# Tuning a helical minibinder against a Floricoccus FeS cluster biogenesis domain-containing protein

Target sequence: MYLEIDENVQNKINNLKGNKDGKLIFDTDDGAGPFSIAGTCSLGTHFRLLIVDPGFESDIYNGIMDSNIGQLPFKDYSRTYLSDKMKLSLENGKAVLKSDYENIDLSFEIKDFRNK

Starting minibinder, 71 residues: QKILSPEEVEEAKREMRRRARELFKNGIPSREDIEKGRRRLREVEEEAGEQLKEETRNFRELLEVHEARLQ

Computed backbone of the complex, before any changes:
């Protein structure tokens, strides 16, 4: 499973990270795990790239997604929603997750969950 | 079981991904949603289980995760 992250998206990630260290994970906001609120997936299945503390560990992010910027831990069970080859780009200022044949998430989010 | 062409296999994979996203698009699924997913999984396994073995296994695992959350 491979995610190509466009340069414009990489710039957005770097701007959010700033000078502070951070780890990237690929997330499915489905109410499971430390970054989802149980019982409140009101917008449906939604995908995110999360900036988390560098020491973050969680058993739920037990899969590895390869990318042009490194390996991304992800919820392995969520692979059923996803394609083997995907691209993350900016369209009209919004992150968009696509495959060769379909739009996967037109309102993809990049969020910072580091403790400050 | 049918023998699908490579193009038909890829279309079936895409359909399974779309179906999974649609089934669970409204947050935590109901027991009825999970039953719909299990019926669909059974249909795919009967029709093309050998050619879609990885995909059906992944979909079953997804259903099990969601079902466990209803406990």

The site centered on a target helix carrying Asp76, Tyr77, Arg79, Thr80 and Tyr81. The target's Asp30 and Thr45 loops bordered it, as did its Tyr101, Glu102 and Ile104. The binder engaged mainly through helices 1 and 3.

All structures and binding outcomes here were computed by a structure prediction model, not measured. Each variant was compared with the working design, meaning the best one so far. Residues belong to the binder unless marked as the target's.

## The two contact helices

Asn58Trp, Val65His and His66Gln together seemed to diminish predicted affinity. Asn58 had rested against target Arg79, Val65 lay on target Tyr77, and His66 hydrogen-bonded to target Tyr81. The variant could not be placed reliably, so there were no new contacts to explain the loss.

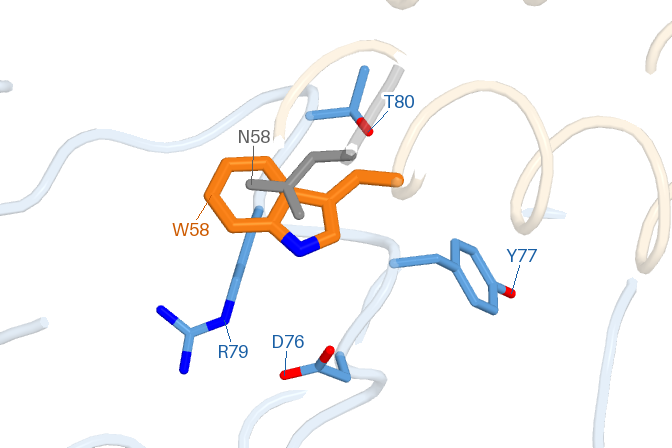
Asn58Trp near target Asp76, Tyr77, Arg79 and Thr80, with the old side chain gray, the new one orange and target residues blue. The close-ups each come from a single predicted structure, whose polar contacts are dashed; a bond that most other predictions lack is treated as absent in the text.

For the Arg14His, Arg17Asn and Arg21Met variant, expected binding was far weaker, with no dependable pose. Arg14 had covered target Tyr101, Arg17 and Arg21 hydrogen-bonded to the target backbone, and Arg21 formed a salt bridge with target Glu102. The shorter, largely neutral replacements probably lacked the reach and charge for those jobs.

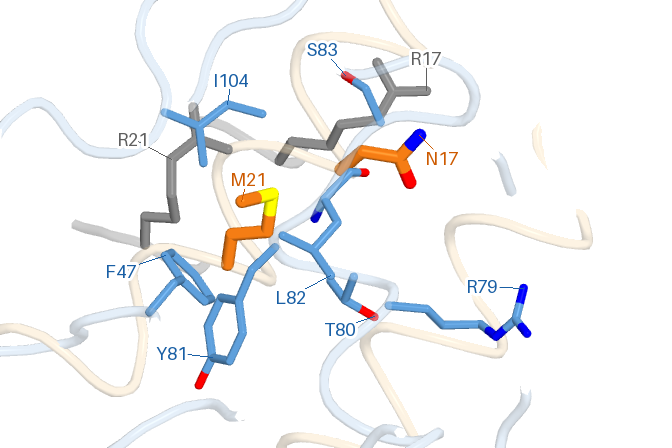
Arg21Met and Arg17Asn laid onto the earlier pose, near target Tyr81, Leu82 and Ile104.

Asn26Asp with Val65Ile was expected to weaken binding. Asn26 had only grazed target Gly44, while Val65 sat on target Tyr77. Extra negative charge in the loop or extra bulk by the ring might have hurt, but the variant's placement was too uncertain to tell.

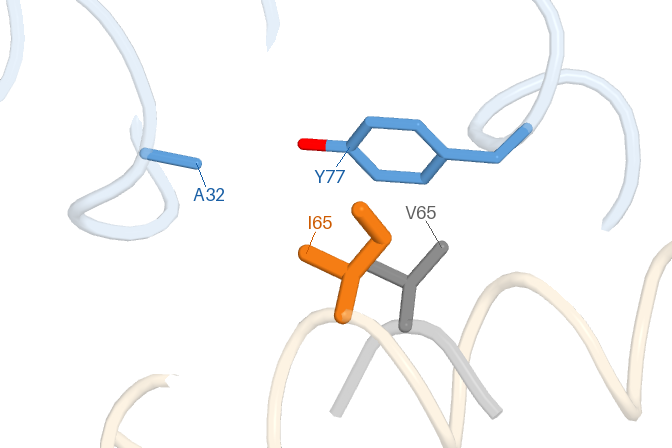
Val65Ile beside target Ala32 and Tyr77.

When Arg14Lys and Val65Ala were tried, modeled binding dropped sharply and no clear pose emerged. Both original side chains had leaned on target tyrosines, Tyr101 and Tyr77 respectively. Lysine keeps the charge but lacks arginine's flat guanidinium group, and alanine offers less surface than valine, so either contact may have suffered.

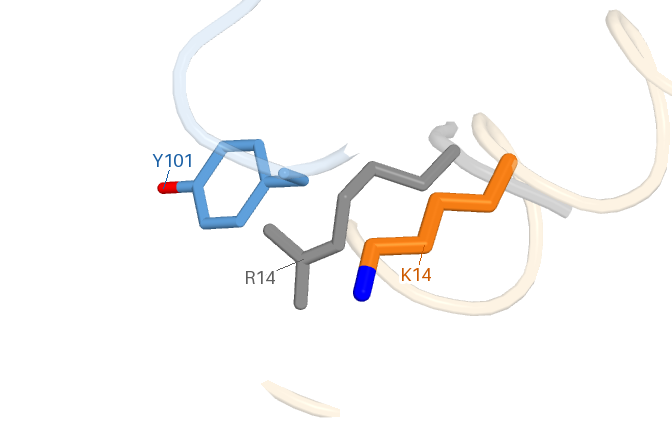
Arg14Lys beside target Tyr101.

## Around the target's central helix

The modeled complex suggested that Met16Trp, Arg57Lys and Asn58Trp tightened binding greatly, and this variant replaced the start as the working design. Trp58 kept the contact with target Arg79 and the backbone hydrogen bond to target Thr80, and added packing against that threonine. Position 16, previously clear of the target, now brushed the same residue, while position 57 stayed out of contact. Elsewhere, His66 gained a hydrogen bond to target Asp30.

The broad indole at 58 was the likeliest contributor, although it was not isolated and had earlier appeared in a losing combination.

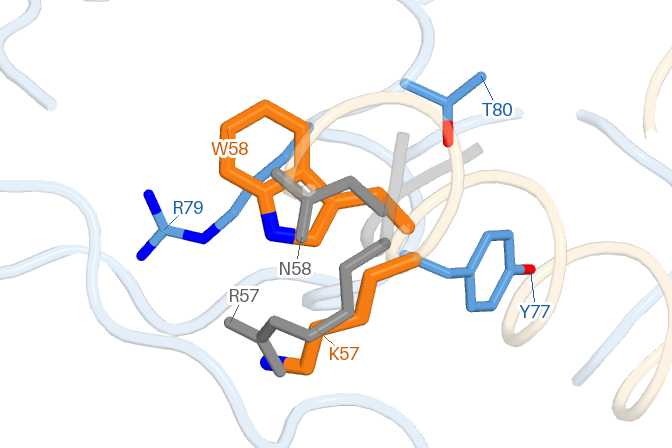
Asn58Trp and Arg57Lys with target Tyr77, Arg79 and Thr80.

With Arg17Trp and Ile28Phe, the complex was predicted to form much less readily. Arg17 had lain along target Tyr81 and Leu82, and Ile28 against target Asp30, Gly31 and Ala38. Rigid rings may not have fitted those spaces, though there was no trustworthy pose to check.

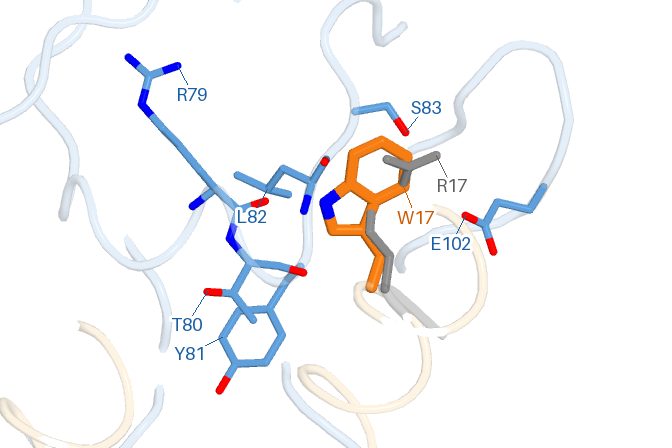
Arg17Trp laid onto the earlier pose, near target Thr80, Tyr81 and Leu82.

Phe59Ile with His66Gln seemed to diminish predicted affinity severely. Ile59 still touched target Thr80 but lost the backbone hydrogen bond to it. Gln66 gave up histidine's bond to target Asp30 and only skimmed that residue and target Thr45 and Tyr81. Giving up polar contacts without a firm new partner for glutamine may have been the cost.

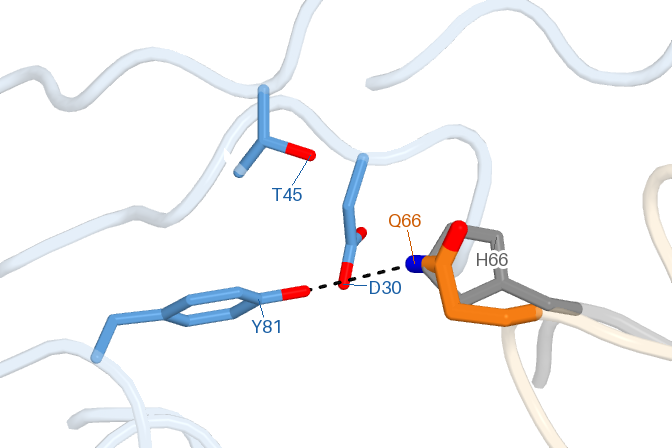
His66Gln near target Asp30, Thr45 and Tyr81, with the old binder laid onto the new pose.

For Phe59Asn with Leu62Lys, expected binding was far weaker than the working design's, and the binder's position was unresolved. Phe59 had met target Thr80, and Leu62 had spanned target Tyr77, Thr80 and Tyr81. An amide and a charged amine are costly to take out of water, and probably suited those ring and methyl surfaces poorly.

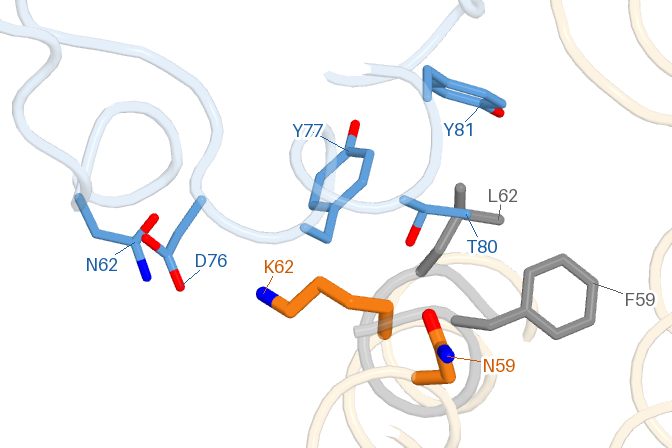
Leu62Lys and Phe59Asn laid onto the earlier pose, near target Tyr77, Thr80 and Tyr81.

Arg14Lys, Arg17Val and Gly27Leu were expected to weaken binding greatly, and gave no reliable pose. The arginines had covered target Tyr101, Tyr81 and Leu82, while Gly27 shared a backbone hydrogen bond with target Gly44. Valine has little reach, and leucine disfavors some backbone shapes open to glycine, so several causes were plausible.

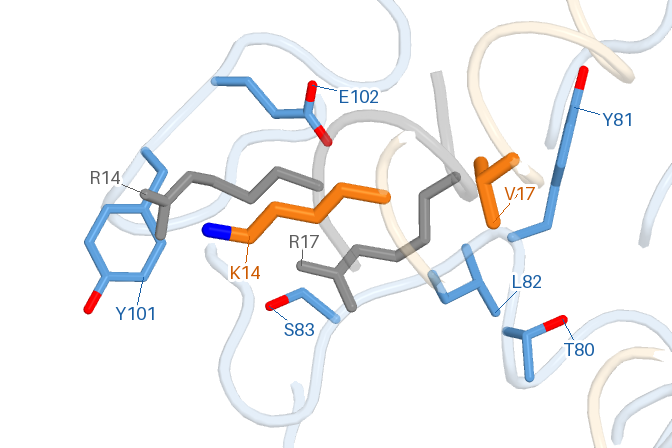
Arg17Val and Arg14Lys near target Tyr81, Leu82 and Tyr101.

When Arg39Ala and Leu62Ala were tried, modeled binding rose, and both joined the working design. Position 39, on helix 2, had no lasting target contact before or after. Of leucine's three partners, Ala62 kept only target Tyr77, but Ala20 gained target Thr80 and Phe24 gained target Thr28 and Asp30. A smaller nonpolar residue may have let the helices settle differently, although an indirect effect of Ala39 was also possible.

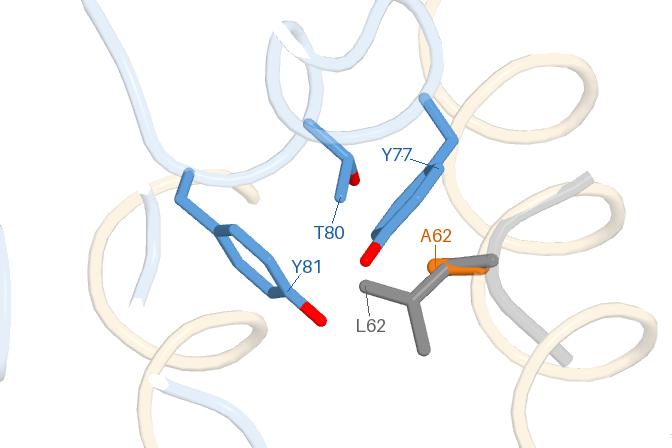
Leu62Ala facing target Tyr77, Thr80 and Tyr81.

## The flanks of the site and the contacts between them

The modeled complex suggested that Val65His with Glu67Arg loosened binding greatly. His65 lay on target Tyr77 as valine had, and neither residue at 67 engaged the target, so local contacts did not explain the result. Farther away, Phe24 lost target Thr28 and Asp30, and Arg21 lost target Phe47.

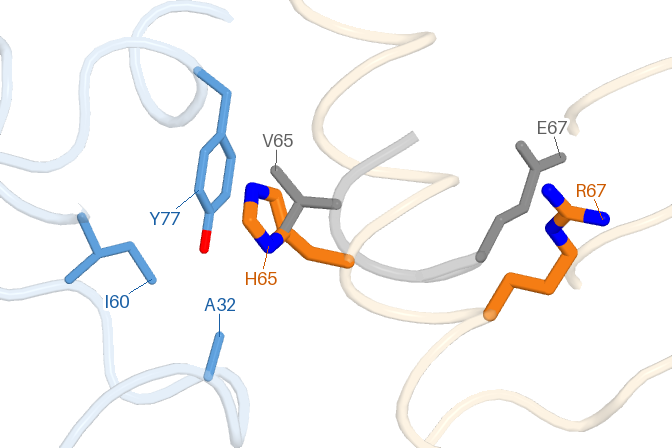
Val65His and Glu67Arg with target Ala32, Ile60 and Tyr77.

With Arg17Gln, Arg21His and Arg69Lys, the complex was predicted to form far less readily, and no arrangement was convincing. Arg17 had bonded to the backbone of target Leu82, and Arg69 had touched target Gly31. Arg21 had combined its polar bonds with packing against target Thr45, Phe47, Tyr81 and Ile104. Histidine probably could not mimic a long aliphatic stem with a charged tip.

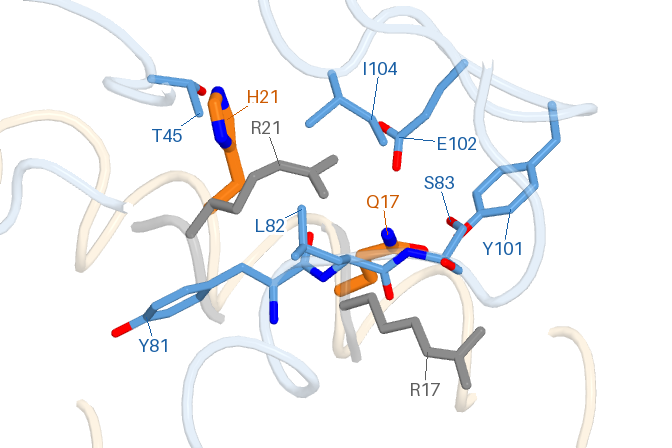
Arg17Gln and Arg21His laid onto the earlier pose, near target Tyr81, Leu82 and Glu102.

Pro29Lys with Phe59Leu seemed to diminish predicted affinity. Position 29 traded a glancing contact with target Asp30 for equally faint ones with target Cys41 and Ser42. Leu59 scarcely reached target Thr80, where phenylalanine had packed, suggesting that the ring filled this space better.

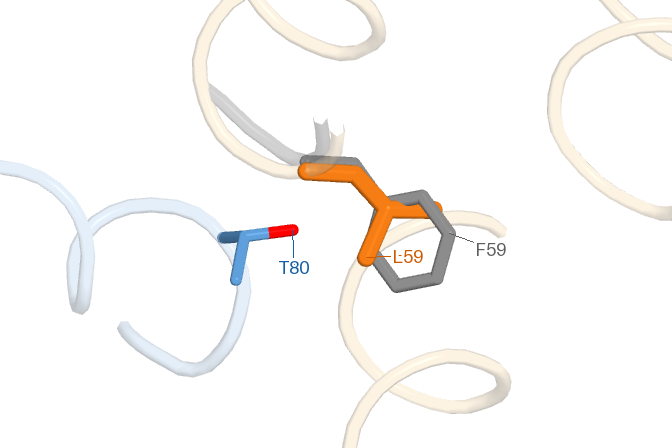
Phe59Leu beside target Thr80.

For Arg14Phe with Leu23Val, expected binding was much weaker. Phe14 kept target Tyr101 and also met target Glu102, while Val23 lost leucine's light touch on target Tyr81. Replacing a cation with a nonpolar ring beside a carboxylate may have been unfavorable despite the added contact.

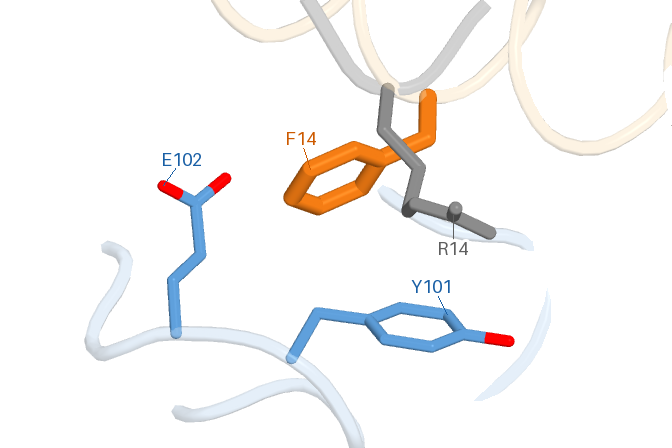
Arg14Phe beside target Tyr101 and Glu102.

Arg14Ile, Trp58Tyr and Arg69Ile were expected to weaken binding sharply. Ile14 retained target Tyr101, and Ile69 touched target Ala32 as well as Gly31. Tyr58 held target Asp76 and Arg79 but lost target Tyr77 and Thr80, hinting that a single ring covered too little of the helix.

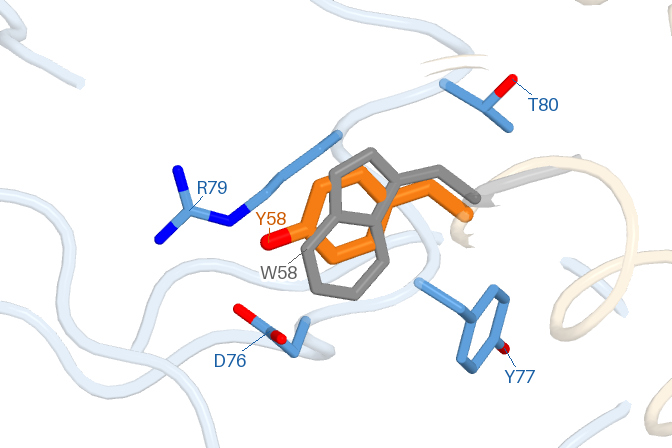
Trp58Tyr against target Asp76, Tyr77, Arg79 and Thr80.

When Ala20Asp, Glu55Met and Arg69His were tried, modeled binding fell steeply and the pose became uncertain. Ala20 had nestled against target Thr80 and Tyr81, Glu55 had grazed that threonine, and Arg69 had met target Gly31. Burying a carboxylate at 20 was a plausible culprit, though not an isolated one.

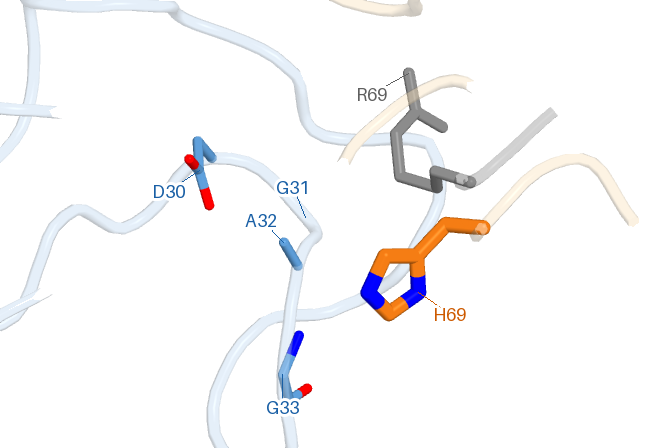
Arg69His beside target Asp30, Gly31, Ala32 and Gly33.

The modeled complex suggested that Val65His with His66Gln tightened binding, and both were kept. His65 added target Ala32 to the existing contact with target Tyr77. Gln66 exchanged histidine's bond to target Asp30 for hydrogen bonds to target Thr45 and Tyr81, a role suited to an amide that can both donate and accept. Across the interface, Lys13 gained a salt bridge with target Asp84.

Each mutation had appeared in losing variants, and the pair had lost alongside Asn58Trp on the starting design. Their value therefore seemed to depend on the surrounding sequence, perhaps including the room left by Ala62.

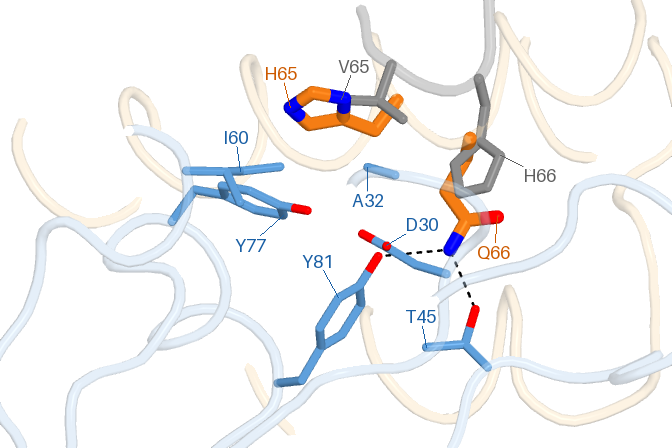
His66Gln and Val65His near target Ala32, Thr45, Tyr77 and Tyr81, with the old binder laid onto the new pose.

## The whole interface

That variant was the best overall, with a confidently modeled interface and far better predicted binding than the start. It carried Met16Trp, Arg39Ala, Arg57Lys, Asn58Trp, Leu62Ala, Val65His and His66Gln.

Final sequence: QKILSPEEVEEAKREWRRRARELFKNGIPSREDIEKGRARLREVEEEAGEQLKEETKWFREALEHQEARLQ

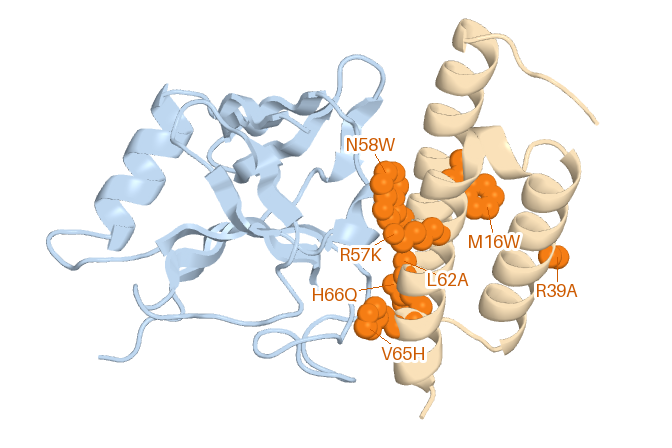
The whole final complex, with the target pale blue, the binder pale orange and side chains that differ from the start as orange spheres.

Every variant changed several residues, so preferences at single positions remained inferences. On helix 1, the predictions favored keeping the arginines: Arg14 on target Tyr101, Arg17 reaching the target's backbone and Asp84, and Arg21 linking the backbone of target Tyr81 with target Glu102. Small Ala20 and aromatic Phe24 completed the packing around target Tyr81.

On helix 3, they favored large aromatics at 58 and 59 over the target's central helix, and a small nonpolar residue at 62 against its tyrosines. In that setting they also favored histidine at 65 by target Tyr77, paired with a hydrogen-bonding glutamine at 66.

The predictions argued against replacing the arginines at 14, 17, 21 or 69, shrinking the rings at 58 or 59, or putting a charge at 20 or 62, where the binder lay against the target's tyrosines.